Scientist: A tyrosine sits on a helix at one edge of this site, near an exposed strand. The target is an SDR family NAD(P)-dependent oxidoreductase from Gammaproteobacteria, and the binder is an antibody Fv.

Target: MFQYSARPDLLKDRVFLVTGAGRGIGAAAAKTFAAHGATVLLLGKTEEYLNEVYDAIEAAGHPQPAVIPFNLETAQPHQFEELAATLEKEFGRIDGLLHNASILGPRSPMQQISGENFMRVMQVNVNAMFMLTTAM

Starting design: VH: EVQLVQSGAEVKKPGSSVKVSCKASGGTFRRYAFSWVRQAPGQGLEWMGVIDPKYDSTDYAQKFQGRVTITADESTSTAYMELSSLRSEDTAVYYCARSYDSRGSLTLGYWGQGTLVTVSS VL: NFMLTQPHSVSESPGKTVTISCTRSSGRYIIGFIQWYQQRPGSAPTTVIYRDDERPSGVPDRFSGSIDSSSNSASLTISGLKTEDEADYYCQSYSLNTPYVVFGGGTKLTVL

How do they meet?

Colleague: The structures and outcomes here are all computed, and none comes from an assay. Numbering is sequential along each chain; binder residues are marked heavy or light, and the rest are the target's. Light CDR-L1 touches that tyrosine, Tyr54, and pairs with the strand at Val67. Light CDR-L2 faces Lys89, light CDR-L3 reaches Pro69 and Phe70, and the heavy chain meets the helix around Glu81.

Scientist: What about glycine in place of light Ile31, with glutamate in place of light Asn97?

Colleague: The isoleucine lies against Ala66, Ile68, Thr86, Leu87 and Phe91 and pairs backbones with Val67; the asparagine pairs with Pro69. Predicted affinity falls, so the start remains the working design. No reliable pose emerges, and the two edits' effects cannot be separated.

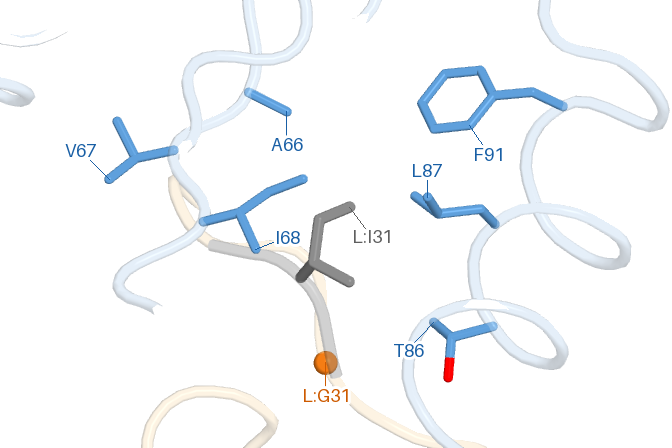
Glycine (orange) in place of light Ile31 (gray), with target residues including Val67, Leu87 and Phe91 in blue. Each close-up shows one of several predicted models, with close polar atoms joined by dashes; only those that persist from model to model count as bonds in the text.

Scientist: And valine in place of light Ile30?

Colleague: That CDR-L1 isoleucine rests on Val67 and Pro69. Predicted affinity rises sharply, and this becomes the working design. Valine keeps Pro69, while light Tyr29 now lies against Tyr54. A smaller branched side chain may let the loop settle better.

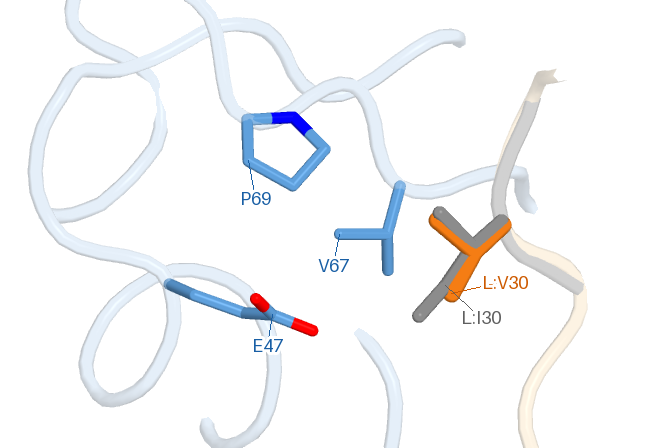
Valine in place of light Ile30, with target Glu47, Val67 and Pro69.

Scientist: How does serine in place of light Asn97 fare?

Colleague: This CDR-L3 asparagine now touches Pro69 and Phe70 and hydrogen-bonds to the Asn71 backbone. The calculation disfavors the edit. Serine only grazes Pro69, perhaps lacking the reach in this arrangement.

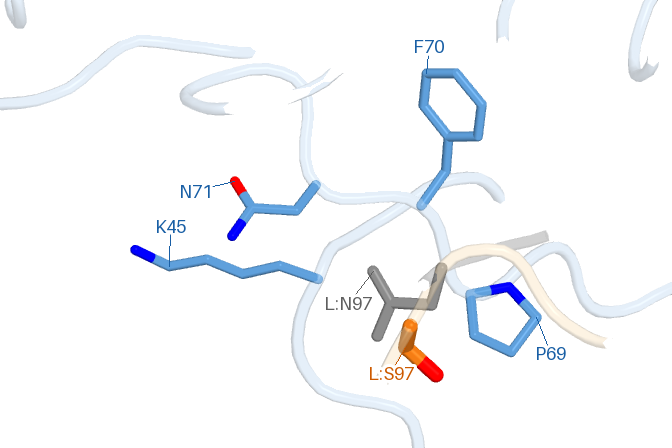
Serine in place of light Asn97, with target Pro69, Phe70 and Asn71.

Scientist: Suppose we put glutamate in place of light Asp52 and lysine in place of light Asp53.

Colleague: In CDR-L2, the first aspartate sits near the like-charged Glu90, and the second forms a salt bridge with Lys89. The pair is computed to be strongly unfavorable. Glutamate remains near Glu90, and lysine finds no stable partner. Losing an attraction while keeping a repulsion is a plausible cause, though neither edit is isolated.

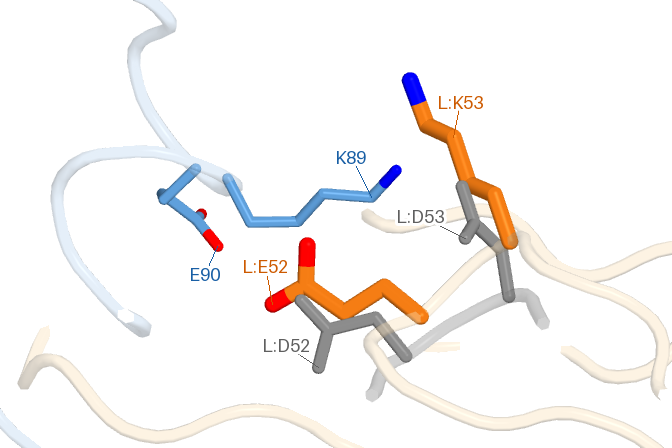
Glutamate and lysine in place of light Asp52 and Asp53, with target Lys89 and Glu90.

Scientist: What of proline in place of light Phe33, together with serine in place of light Asn97?

Colleague: The CDR-L1 phenylalanine covers Ala85, Thr86 and Lys89, and the asparagine contacts Pro69 through Asn71. Predicted affinity rises, and both edits enter the working design. Proline just brushes Glu82 and Thr86. Serine now touches Phe70 and hydrogen-bonds with Asn71 and Gln79, while light Arg51 gains a backbone hydrogen bond to Lys89. Since serine alone is disfavored, proline may help by letting the loops reseat, but it is never assessed without serine.

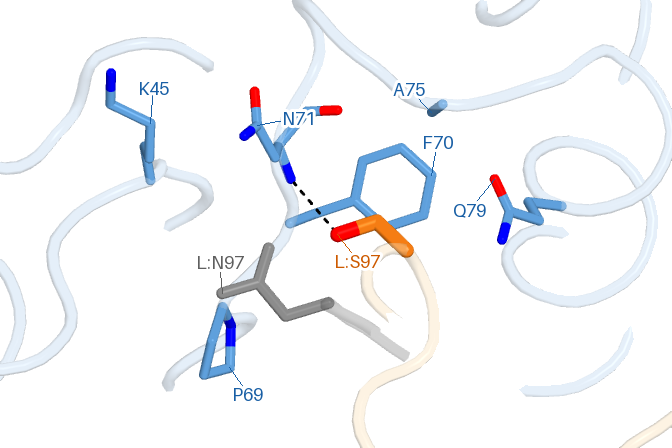
Serine in place of light Asn97, with target Phe70, Asn71 and Gln79.

Scientist: And methionine in place of light Leu96?

Colleague: This CDR-L3 leucine sits against Phe70, Glu82 and Leu83. Predicted affinity falls. Methionine keeps the latter two and adds Thr86 and a backbone hydrogen bond to Gln79, but leaves Phe70. Branched leucine may fit better between the target's loop and helix.

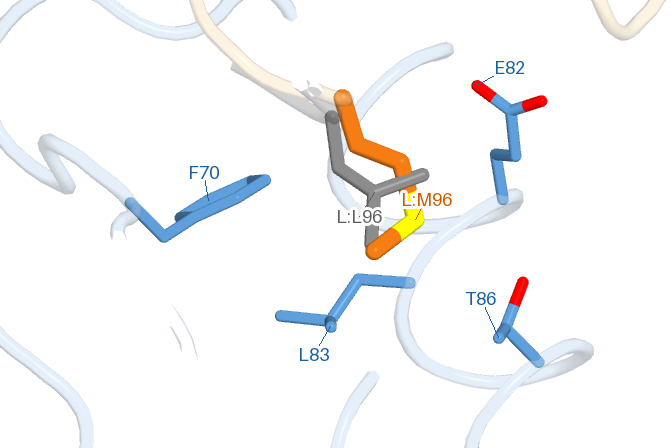
Methionine in place of light Leu96, with target Phe70, Glu82, Leu83 and Thr86.

Scientist: What happens with leucine in place of light Arg28?

Colleague: The CDR-L1 arginine lies along Asn51 and Tyr54 and forms a salt bridge with Asp55. The edit is strongly disfavored by the calculation. The binder moves, with leucine touching Tyr54 and Ala66 and pairing backbones with Val67. The lost salt bridge probably helps hold the loop in register.

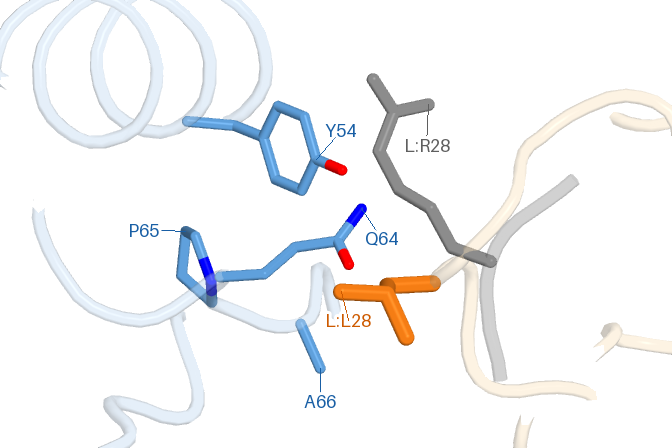
Leucine in place of light Arg28, the old binder overlaid on the new pose, with target Tyr54 and Ala66.

Scientist: And phenylalanine in place of light Tyr29?

Colleague: The tyrosine touches Tyr54, Gln64, Ala66, Glu90 and Phe91, hydrogen-bonds to Glu90, and makes backbone bonds to Tyr54 and Val67. Predicted affinity is essentially unchanged, and the working design keeps tyrosine. Phenylalanine loses only the Gln64 contact and the Glu90 hydrogen bond, suggesting that the hydroxyl adds little.

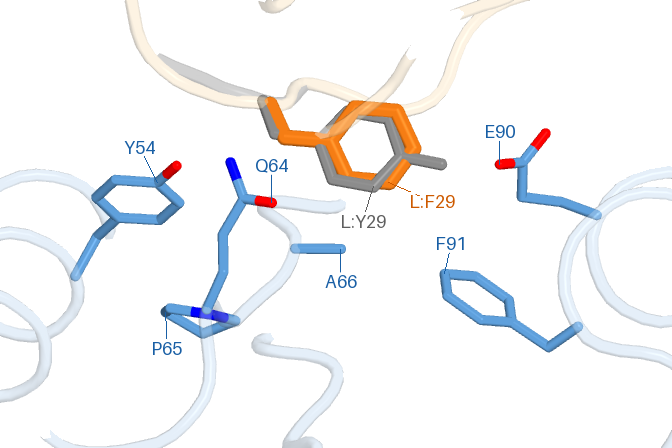
Phenylalanine in place of light Tyr29, with target Tyr54, Ala66, Glu90 and Phe91.

Scientist: How about serine in place of light Ile31?

Colleague: The isoleucine nestles among Ala66, Ile68, Leu87 and Phe91, still paired with Val67. Predicted affinity falls steeply. Serine merely skims Thr86 and Glu90, and in the shifted pose light Arg28 pairs with Val67 instead. A small polar group probably cannot anchor the loop in this hydrophobic patch.

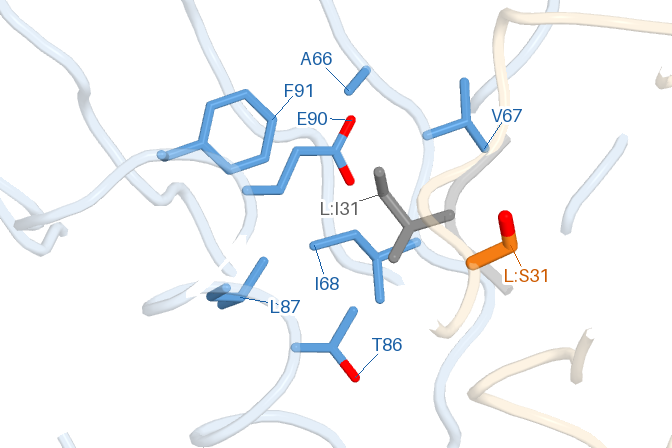
Serine in place of light Ile31, with target Ile68, Thr86, Glu90 and Phe91.

Scientist: What does alanine in place of light Val30 do?

Colleague: Valine contacts Val67 and Pro69 in the working design. The edit is computed to be unfavorable. The binder shifts, alanine pairs with Val67 and touches Ile68, and light Tyr29 loses Gln64 and Phe91. The position seems to want an intermediate size, with isoleucine too large and alanine too small.

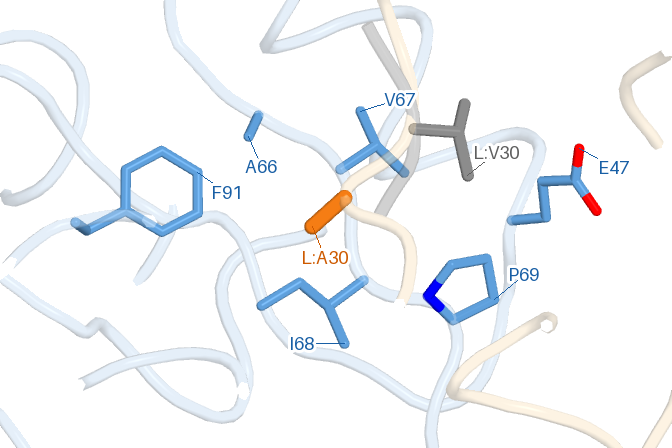
Alanine in place of light Val30, with target Val67, Ile68 and Pro69.

Scientist: And glutamate in place of light Tyr29?

Colleague: That tyrosine spans Tyr54, Ala66 and Phe91 and bonds to Glu90. The calculation disfavors this heavily. In an altered pose, glutamate lies on Pro69, near the like-charged Glu47. Given that phenylalanine is tolerated, the ring is probably what matters, and an acid would be a poor neighbor for Glu90.

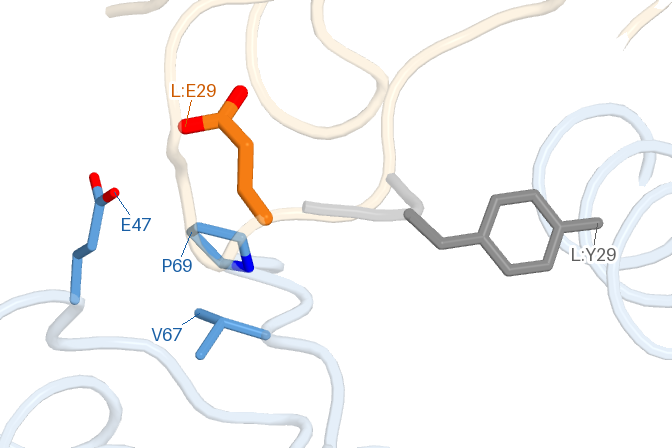
Glutamate in place of light Tyr29, the old binder overlaid on the new pose, with target Glu47, Val67 and Pro69.

Scientist: What about tyrosine in place of light Ile31?

Colleague: Isoleucine occupies the patch formed by Ala66, Ile68, Leu87 and Phe91. There is a large fall in predicted affinity. Tyrosine keeps the Val67 backbone pairing but trades that patch for Thr86, presumably because its ring is too bulky to fit.

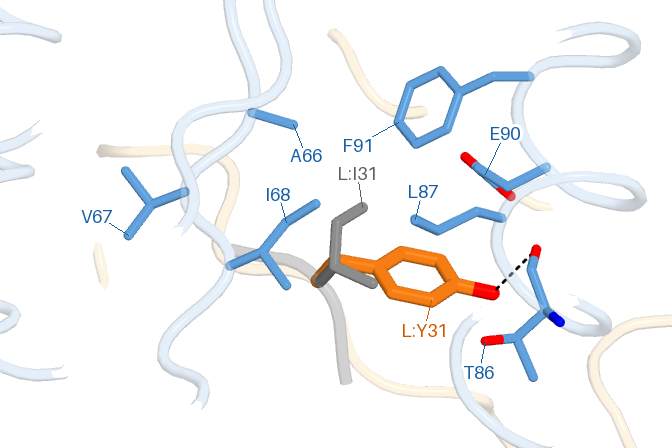
Tyrosine in place of light Ile31, with target Val67, Thr86, Leu87 and Phe91.

Scientist: And asparagine in place of light Arg28?

Colleague: Arginine supplies the Asp55 salt bridge and the contacts with Asn51 and Tyr54. This is computed to be highly unfavorable. Asparagine touches Tyr54 and Val67 in a displaced pose, and light Tyr29 leaves Tyr54. Like leucine, it lacks arginine's length and charge, which may explain both results.

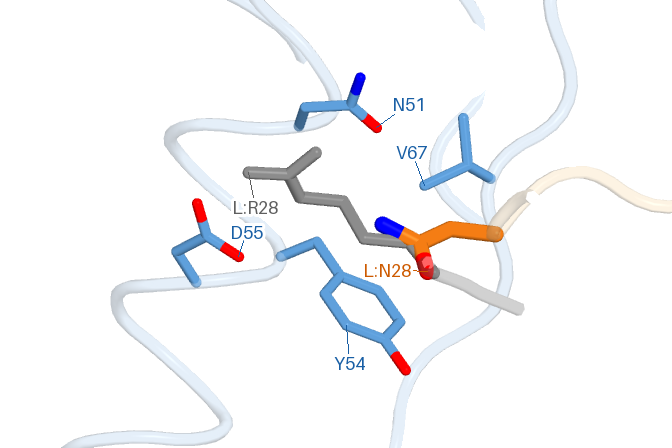
Asparagine in place of light Arg28, with target Asn51, Tyr54, Asp55 and Val67.

Scientist: How does glutamine in place of light Ser97 compare?

Colleague: Serine touches Phe70 and bonds with Asn71 and Gln79. Predicted affinity falls sharply. Glutamine keeps Phe70 and Asn71 and adds Ala75 and a hydrogen bond to Thr74. The Gln79 bond goes, as does a salt bridge from light Arg24 to Glu47, but these exchanges don't clearly explain so large a drop.

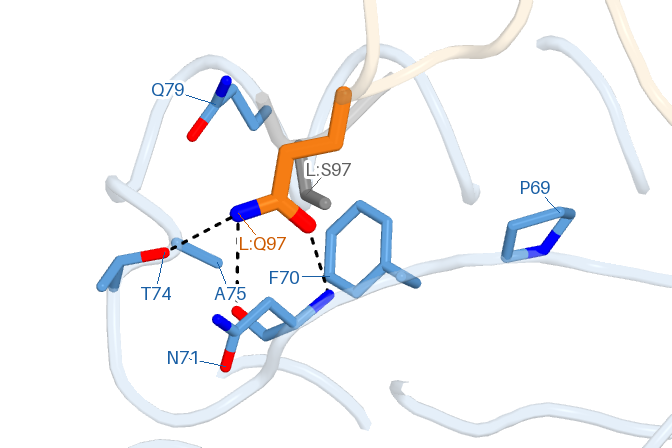
Glutamine in place of light Ser97, with target Phe70, Asn71, Thr74 and Gln79.

Scientist: And aspartate in place of light Val30?

Colleague: Valine leans on the nonpolar Val67 and Pro69. The calculation strongly disfavors the design. It yields no dependable pose, so the cost of burying a charge there is only a possible explanation.

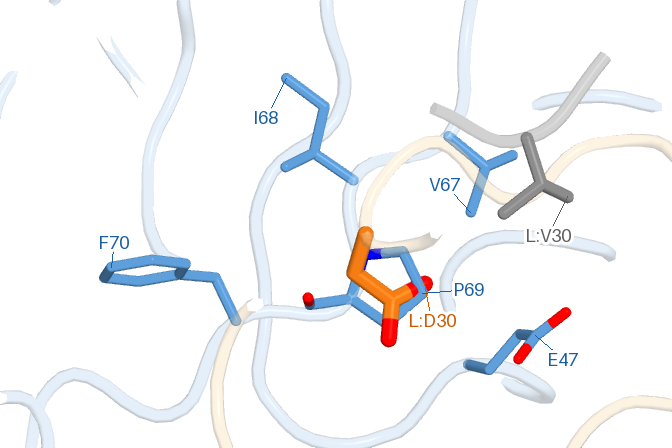
Aspartate in place of light Val30, overlaid on the earlier design's pose, with target Val67 and Pro69.

Scientist: What follows from tryptophan in place of light Glu54?

Colleague: This CDR-L2 glutamate forms a salt bridge with Lys89. Predicted affinity falls. Tryptophan rests against the lysine, and light Arg51 loses its backbone bond there. Packing apparently fails to make up for the charge pairing.

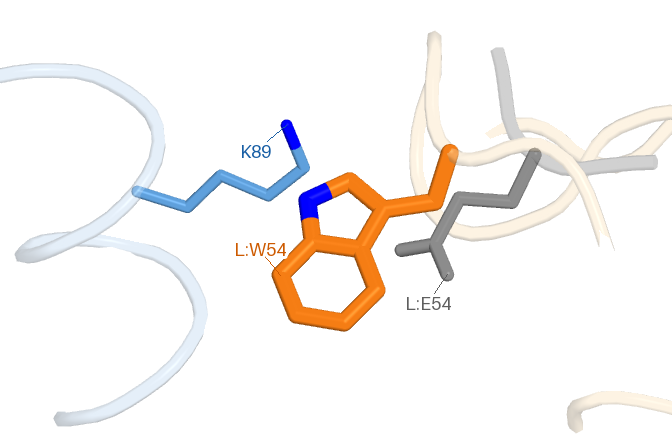
Tryptophan in place of light Glu54, with target Lys89.

Scientist: And glycine in place of light Ile31, on its own?

Colleague: Isoleucine holds the hydrophobic patch and the Val67 pairing. The edit is computed to be very unfavorable. Glycine hardly reaches Thr86 and Glu90, and the binder shifts much as it does with serine, probably for want of the same anchor.

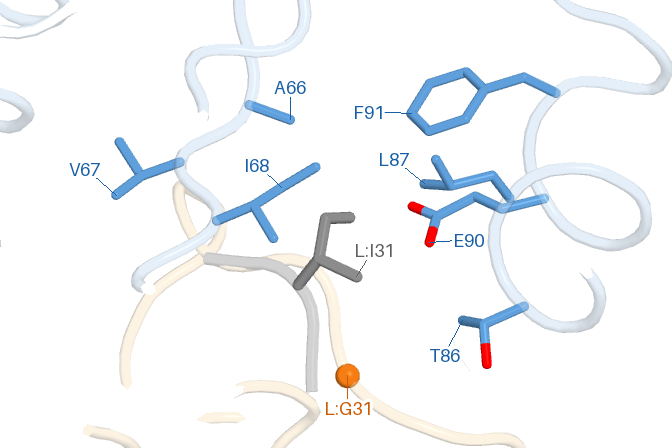
Glycine in place of light Ile31, with target Val67, Thr86, Glu90 and Phe91.

Scientist: Which design comes out best overall?

Colleague: The one with valine in place of light Ile30, proline in place of light Phe33 and serine in place of light Asn97. Its predicted affinity is far above the start's, and its interface is modelled with confidence.

Final design: VH: EVQLVQSGAEVKKPGSSVKVSCKASGGTFRRYAFSWVRQAPGQGLEWMGVIDPKYDSTDYAQKFQGRVTITADESTSTAYMELSSLRSEDTAVYYCARSYDSRGSLTLGYWGQGTLVTVSS VL: NFMLTQPHSVSESPGKTVTISCTRSSGRYVIGPIQWYQQRPGSAPTTVIYRDDERPSGVPDRFSGSIDSSSNSASLTISGLKTEDEADYYCQSYSLSTPYVVFGGGTKLTVL

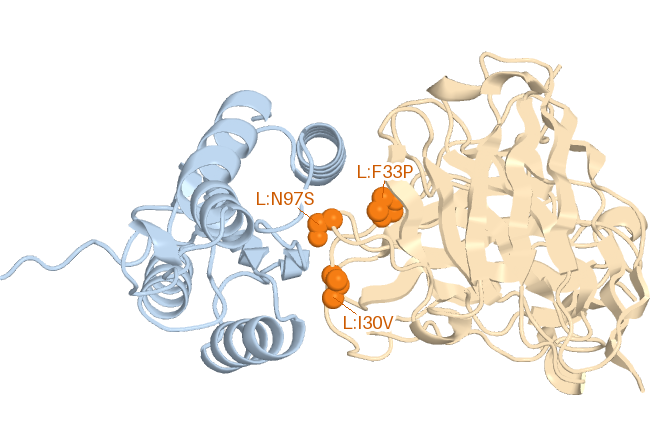
The final complex, with the target pale blue, the binder pale orange and side chains that differ from the start as orange spheres.

Scientist: So what does this target want from a binder?

Colleague: The predictions favor an interface carried by the light chain, with the heavy chain contributing only heavy Tyr55 against His78. At its center, CDR-L1 pairs with the strand at Val67. It wants a long positive side chain at light 28 for Asp55, an aromatic ring at light 29, a compact branched hydrophobe at light 30, and isoleucine at light 31 for the patch around Leu87 and Phe91.

Around that core, the calculation favors acids at light 53 and 54 facing Lys89, though the former is changed only in a pair. It also favors leucine at light 96, and serine at light 97 when proline occupies light 33. It disfavors acids at light 29 or 30, tiny or bulky residues at light 31, glutamine at light 97, and giving up the salt bridges to Asp55 and Lys89.